# Nanobody design against a DUF2171 domain-containing protein

The target was the DUF2171 domain-containing protein from Novosphingobium ginsenosidimutans.

Target sequence: MGGEPGQQGSLGEQIREHMRVVDAEGTQIGTVDSFENDQIKLTRSGSSDGEHHYLPIDRVAGIEGETIRLHETGQSVFGNNGS

Starting nanobody and first template (both chains numbered sequentially): QVQLVESGGGLVQAGGSLRLSCVVSGSGSKFINGGWYRQAPGKQRELVAAINRRDHIHYVDSVKGRFTISKDNAKKTVYLQMNSLKPEDTADYFCNLWVLSGGLTNVWGQGTQVTVSS

Predicted structure:
């Protein structure tokens, strides 16, 4: 649920733990752990290096239900599964 | 408090064009991201297009090449130019903005109906 028409609220409260993060092509690149300092913190469980990775809010194109979609493909995201 | 006003919806024949506008009001807010979403009856609201403060743009595949999102920072307006409209584009279209106004705020408009007749 992306909010009701005519409504206003904190974006940080809309970005919740467990939401899927997908790139521009729909490929899942991670799962939300938290939202802090205008960045999405991804869970460690999907990370190849065992570390949390962060995505600045500028990378986000939009939110559809429980899915966060990014502007770019996973190649443009620091800390992708290949590193 | 930030408010959004959408306009430009209406009834149009297939193959036609419409231009949606989303005007932002509210002092002291800084634009972060603007998007257009649509919701057809019985369907979930879906992202159509988005543009951020750095001019990064995203379109859903079904509208690429037909729709163009743009913004005018001086007028605090986000536009969606919709060309080659199809009946499946029929929906209520909502503007959604993320602004920095004391905090990172998510604001929705009231929606504007687009109906494409065959």
């Amino acid at each position: 649920m992306g909010g009701e028409p005519g409504q206003q609220g904190s974006l940080g409260e809309q970005i919740r733990e467990h939401m899927r993060v997908v790139d521009a092509e729909g490929t899942q690149i991670g799962t939300v752990d938290s939202f802090e300092n205008d960045q999405i913190k991804l869970t460690r469980s999907g990370s190849s290096d065992g570390e949390h990775h962060y995505l600045p809010i500028d990378r986000v194109a939009g939110i559809e239900g429980e899915t966060i979609r990014l502007h770019e493909t996973g190649q443009s995201v620091f800390g992708n599964n290949g590193s | 408090q930030v408010q959004l006003v959408e306009s430009g919806g209406g009834l149009v024949q297939a193959g036609g064009s419409l231009r949606l506008s989303c005007v932002v009001s509210g002092s002291g807010s800084k634009f972060i991201n603007g998007g257009w979403y649509r919701q057809a009856p019985g369907k979930q609201r879906e992202l159509v297009a988005a543009i951020n403060r750095r001019d990064h743009i995203h379109y859903v595949d079904s509208v690429k090449g037909r729709f163009t999102i743009s913004k005018d920072n001086a007028k605090k307006t986000v536009y969606l130019q919709m060309n080659s409209l199809k009946p499946e584009d029929t929906a209520d279209y909502f503007c959604n903005l993320w602004v920095l106004s004391g905090g990172l705020t998510n604001v929705w408009g009231q929606g504007t109906q687009v109906t494409v007749s065959s």

Every structure and binding outcome here was computed, and nothing was measured.

## 1. L104M

L104M, in CDR3, was predicted to weaken binding greatly. The leucine had rested against target L11 and F35, with a backbone hydrogen bond to L11. The variant could not be placed reliably, perhaps because the longer, more flexible methionine suited this hydrophobic patch poorly.

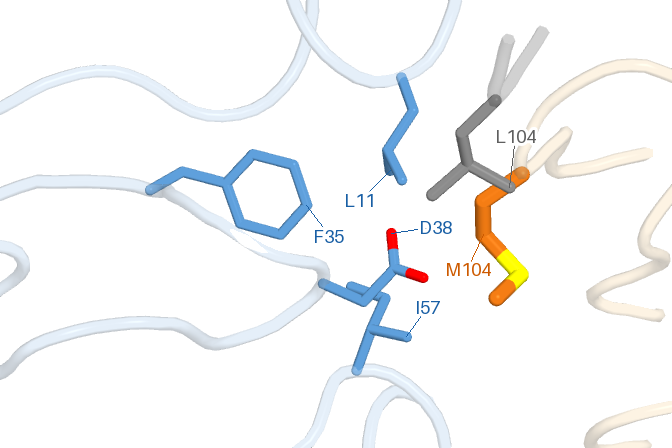
L104M near target L11, F35, D38 and I57, with the old side chain gray, the new one orange and target residues blue. Here and below, any dashes link polar atoms that lie close in one sampled model; some don't hold up in repeat predictions, and the text doesn't count them.

## 2. L104V

L104V left predicted binding about the same and was not kept. Valine retained the backbone bond and packing with target L11 and touched target I57 instead of F35, while binder W98 lost target G62. A smaller branched side chain apparently sufficed.

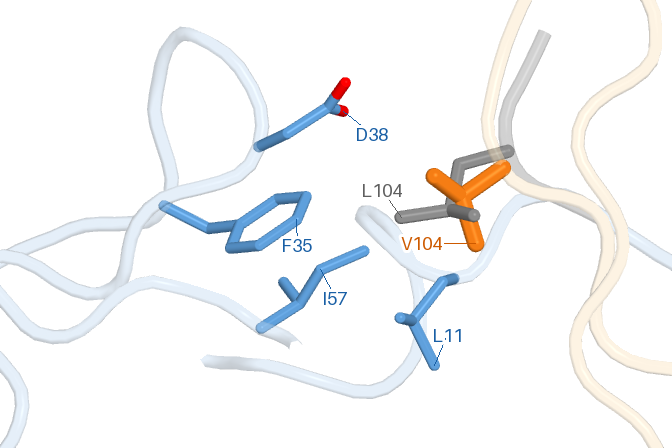
L104V with target L11, F35, D38 and I57.

## 3. L100R

By the model, L100R in CDR3 made the nanobody less likely to bind. Leucine had no stable partner, whereas arginine formed a salt bridge with target D38. However, binder N33 shifted from target A61 toward target I57 and D58, and framework R45 and L47 lost hydrogen bonds to target G3 and E64. These losses may have outweighed the new charge pair.

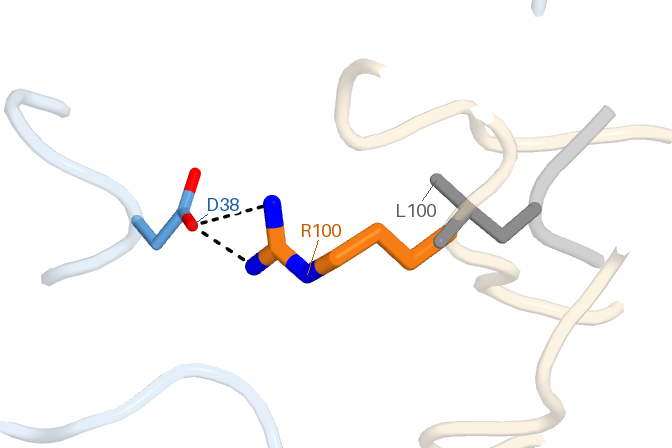
L100R beside target D38.

## 4. R53S/R54Y/T105L

The R53S/R54Y/T105L design was far less likely to bind, by the model. In CDR2, R53 had formed a salt bridge with target D58, which R54 only grazed, and CDR3 T105 had lain against target Q8. No dependable pose emerged. Removing both positive charges near D58 may have hurt, but the mutations were not separated.

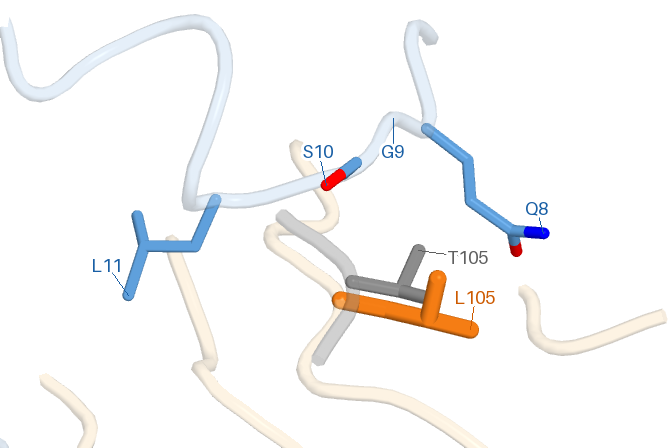
T105L with target Q8, G9, S10 and L11.

## 5. N52S/W98Y

Predicted binding fell sharply with N52S/W98Y. CDR2 N52 had hydrogen-bonded to the backbone of target D58, and CDR3 W98 had covered a hydrophobic surface of target L11, I57, V60, G62 and I63. Both replacements were smaller, but without a reliable pose neither could be singled out.

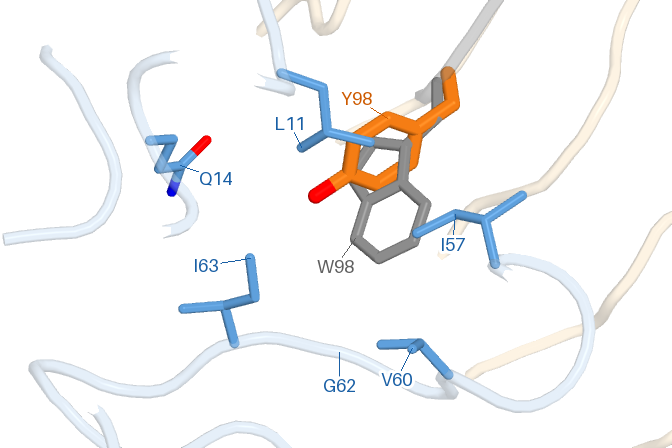
W98Y overlaid on the template's pose, with target L11, Q14, I57, V60, G62 and I63.

## 6. N52P

N52P was predicted to weaken binding severely, and the binder's placement became uncertain. Proline cannot donate the hydrogen bond that asparagine had made to the backbone of target D58, and its ring may also have distorted CDR2.

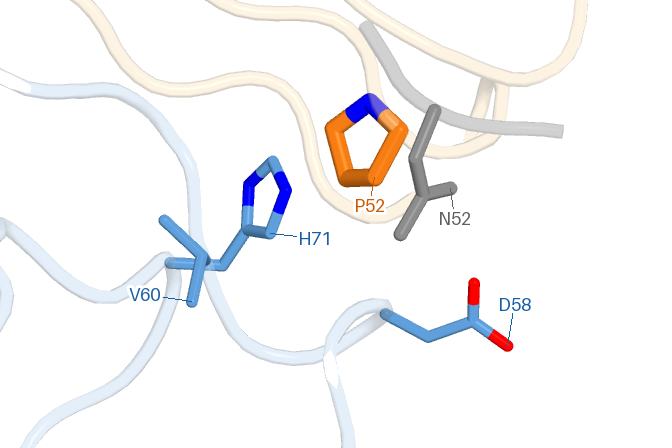
N52P overlaid on the template's pose, with target D58, V60 and H71.

## 7. H56V

With H56V in CDR2, the model found binding much less likely. The histidine had leaned on target H71, and the variant gave no trustworthy complex. Valine branches close to the backbone, which may have suited this loop poorly.

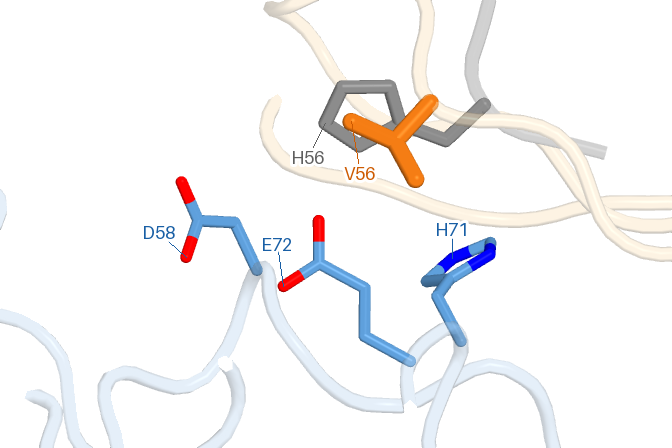
H56V near target D58, H71 and E72.

## 8. R53F

R53F was predicted to weaken binding. Phenylalanine still touched target D58 but could not pair with its charge, a plausible cause of the decline. Binder N33 and H56 gained hydrogen bonds to target H71 and E72, while W98 and L104 lost contact with target G62 and F35, respectively.

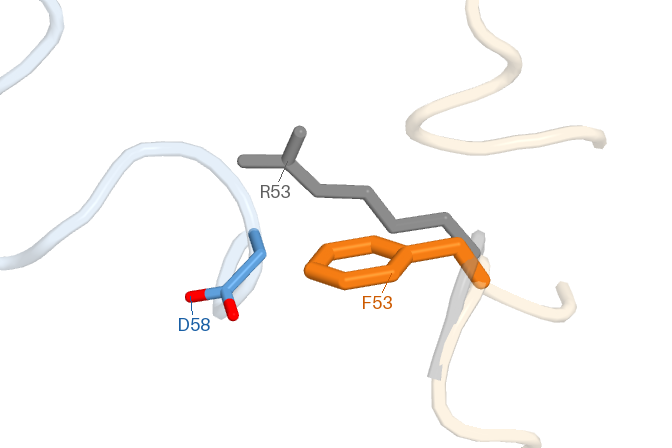
R53F beside target D58.

## 9. A50L/R53Q

The CDR2 pair A50L/R53Q made binding far less likely, by the model. A50 had sat against target A61, where leucine may have been too bulky, and glutamine lacked the charge for the salt bridge to target D58. No convincing pose was available to check either explanation.

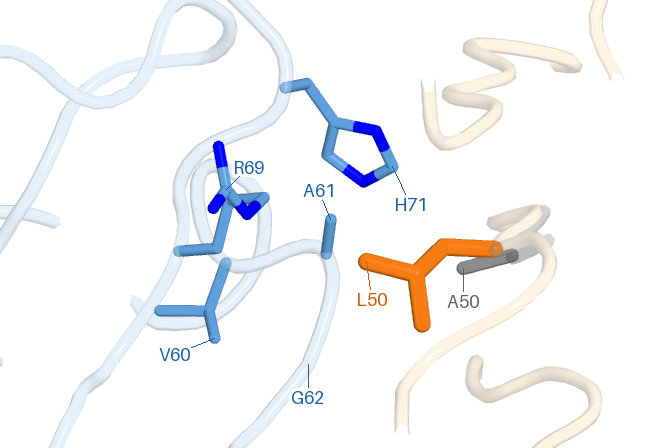
A50L overlaid on the template's pose, with target V60, A61, G62, R69 and H71.

## 10. N33S/V107Q

A large loss of binding was predicted for N33S/V107Q. CDR1 N33 had hydrogen-bonded to the backbone of target A61, and CDR3 V107 had contacted target Q8. Serine may have been too short, or glutamine a poor substitute for compact valine, but the complex was too uncertain to tell.

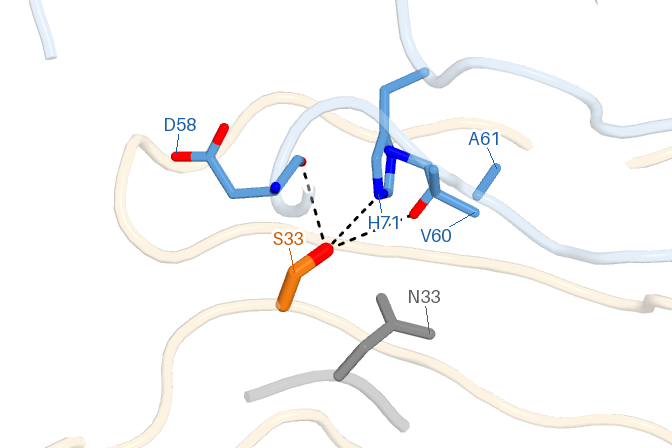
N33S with target D58, V60, A61 and H71.

## 11. H58F/T105I

H58F/T105I was predicted to strengthen binding, and this design became the template. In CDR2, F58 kept the histidine's contacts with target A24, A61 and R69 but lost H71. In CDR3, I105 lay against target G9 instead of Q8. Framework L47 and W108 added packing with target R69 and E4. A less polar ring may have better suited the two target alanines, although either mutation could have supplied the gain.

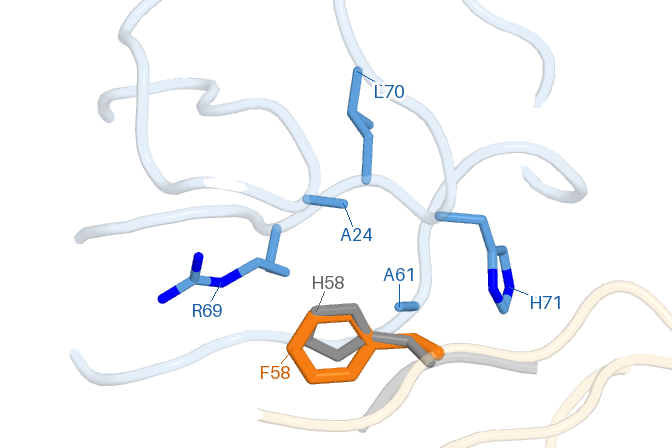
H58F with target A24, A61, R69, L70 and H71.

## 12. H56F

H56F made little difference to predicted binding, so the template stayed. Phenylalanine preserved the packing against target H71 and added a hydrogen bond to it through the binder's backbone. One flat ring seemed able to replace another.

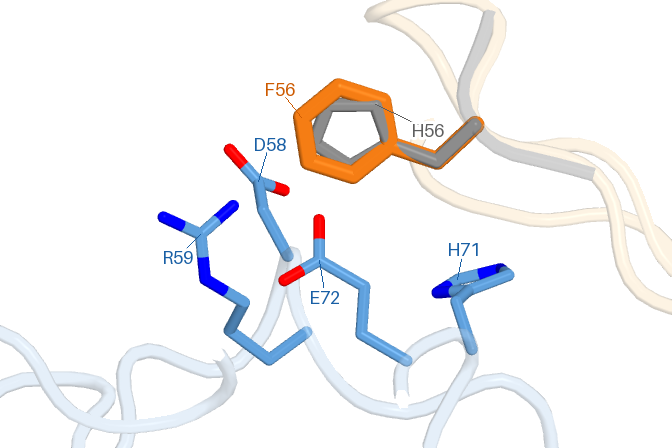
H56F near target D58, R59, H71 and E72.

## 13. L104A/N106D

By the model, L104A/N106D left the nanobody much less likely to bind. Both CDR3 residues had touched target L11, and N106 had also hydrogen-bonded to target Q14 and the G9 backbone. The variant had no reliable pose. Shrinking one side chain and charging the other could each have harmed the hydrophobic contact.

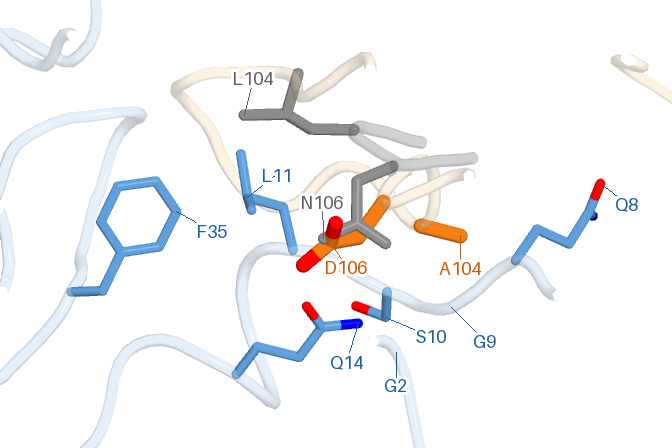
L104A/N106D overlaid on the template's pose, with target G2, Q8, G9, S10, L11, Q14 and F35.

## 14. N106M

N106M made binding more likely, by the model, and was carried forward. Methionine kept the backbone bond to target G9 and the contact with L11, traded the hydrogen bond to Q14 for packing, and reached G2. Nonpolar coverage here appeared to be worth more than the polar bond.

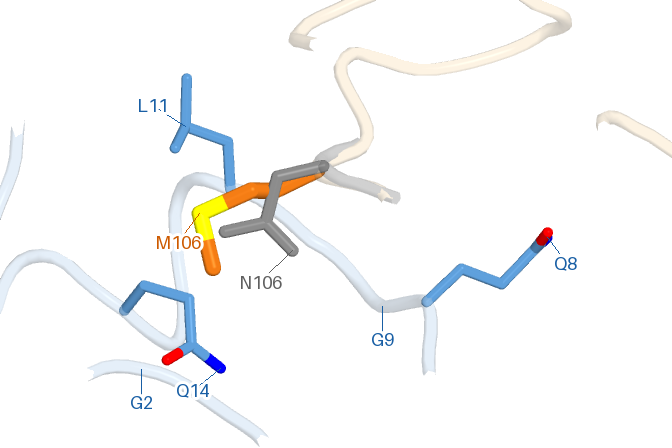
N106M with target G2, Q8, G9, L11 and Q14.

## 15. N52R/H56M/L104N

N52R/H56M/L104N was predicted to weaken binding greatly. R52 gained a salt bridge to target D58, but binder R53 lost its own and R54 lost its packing there, suggesting competition for one carboxylate. M56 still touched target H71 but lost the backbone hydrogen bond present in the current template. N104 kept target L11 and bonded to D38, yet gave up hydrophobic contact with F35. Any of these trades could have contributed.

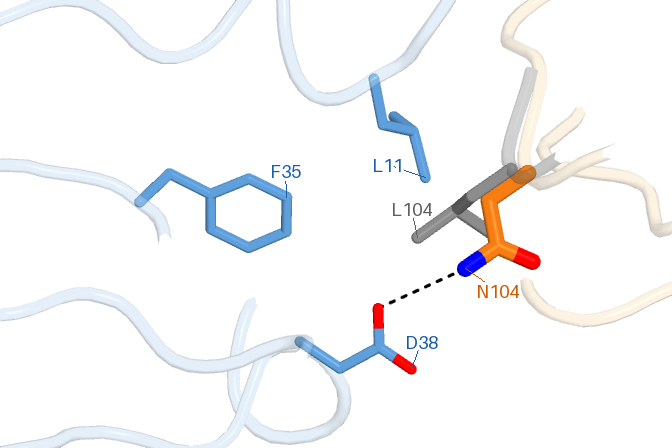
L104N with target L11, F35 and D38.

## 16. H56G/W98I/I105E

The H56G/W98I/I105E design was about as likely to bind as the template, by the model, and was not adopted. G56 retained only the backbone bond to target H71, and I98 touched only target L11. E105 moved from target G9 to Q8 and hydrogen-bonded to the S10 backbone. Binder L104 added target D38 and I57, and N33 bonded to target H71. These gains may have offset the lost packing, so neither ring was indispensable in this combination.

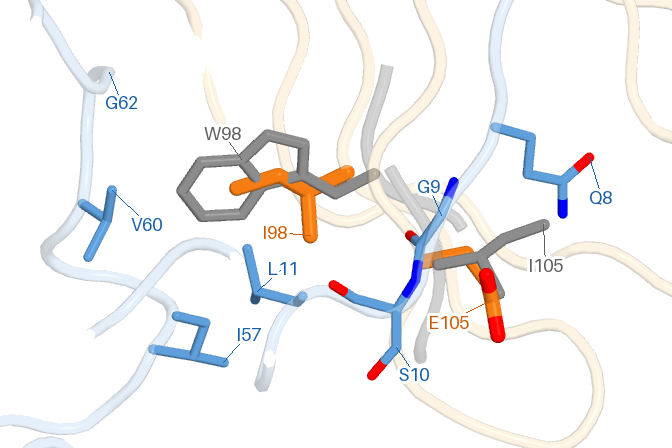
W98I/I105E with target Q8, G9, S10, L11, I57, V60 and G62.

## 17. R53S/H56L/M106N

Weaker binding was predicted for R53S/H56L/M106N. S53 had no lasting contact in place of the salt bridge to target D58. L56 lay against target H71 and E72 without the backbone bond, and N106 regained its bond to target Q14 but lost G2. The decline was consistent with designs 8 and 14, though each mutation's share was unknown.

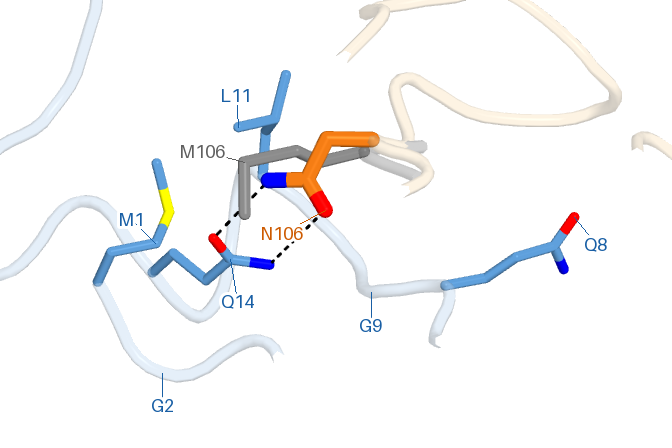
M106N with target M1, G2, Q8, G9, L11 and Q14.

## 18. R54Y/I57L/L100R

R54Y/I57L/L100R was predicted to strengthen binding and was kept. Y54 packed against target D58 without the salt bridge R54 had made in this template, while R53 retained its bridge. Binder I57 had only brushed target H71, whereas the L57 backbone bonded to both H71 and E72. Binder Y59 and N33 added hydrogen bonds to target E72 and H71, and R100 paired with target D38. Since L100R alone had been unfavorable in design 3, the gain may have depended on the extended CDR2 contacts or on earlier mutations.

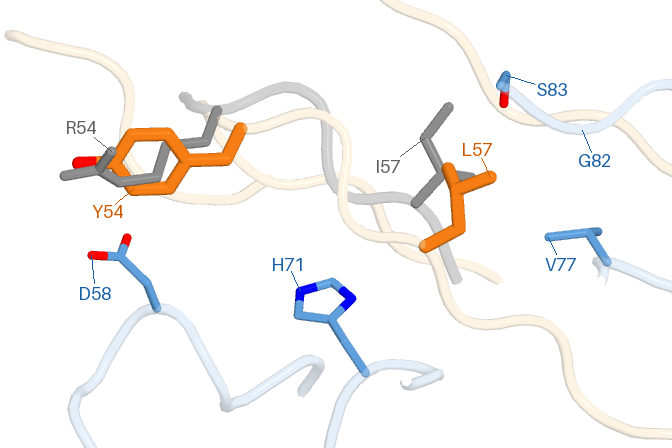
R54Y/I57L with target D58, H71, V77, G82 and S83.

## The resulting design

Design 18 was the best overall and, by the model, far more likely to bind than the start. It carried R54Y/I57L/H58F/L100R/T105I/N106M, and its interface was predicted with confidence.

Final sequence: QVQLVESGGGLVQAGGSLRLSCVVSGSGSKFINGGWYRQAPGKQRELVAAINRYDHLFYVDSVKGRFTISKDNAKKTVYLQMNSLKPEDTADYFCNLWVRSGGLIMVWGQGTQVTVSS

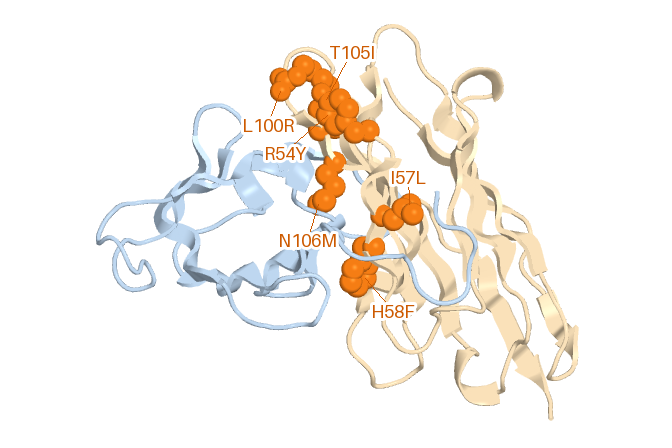
The final complex, with the target pale blue, the binder pale orange and side chains that differ from the start as orange spheres.

## What the predictions favored

The predictions favored backbone pairing of binder positions 104, 106, 108 and 109 with the target's G6 to L11 stretch, backed by hydrophobic side chains around target L11. Leucine or valine suited position 104, and methionine suited 106. W98 covered the adjoining surface, although isoleucine was tolerated in one combination. Framework Y37, L47, F94 and W108 also made contacts but were never varied.

In CDR2, the preferred arrangement was small A50 against target A61, N52 and positively charged R53 at target D58, and backbone bonds to target H71 and E72. Histidine or phenylalanine served at binder position 56, and CDR1 N33 supplied hydrogen bonds nearby. A nonpolar ring at binder 58 and an arginine at 100, facing target D38, were favored only within combinations.

The predictions argued against proline at 52, valine at 56, methionine at 104 and removal of the charge at 53. Combinations that added a further arginine near target D58, or put alanine or asparagine at 104 or aspartate at 106, also fared poorly.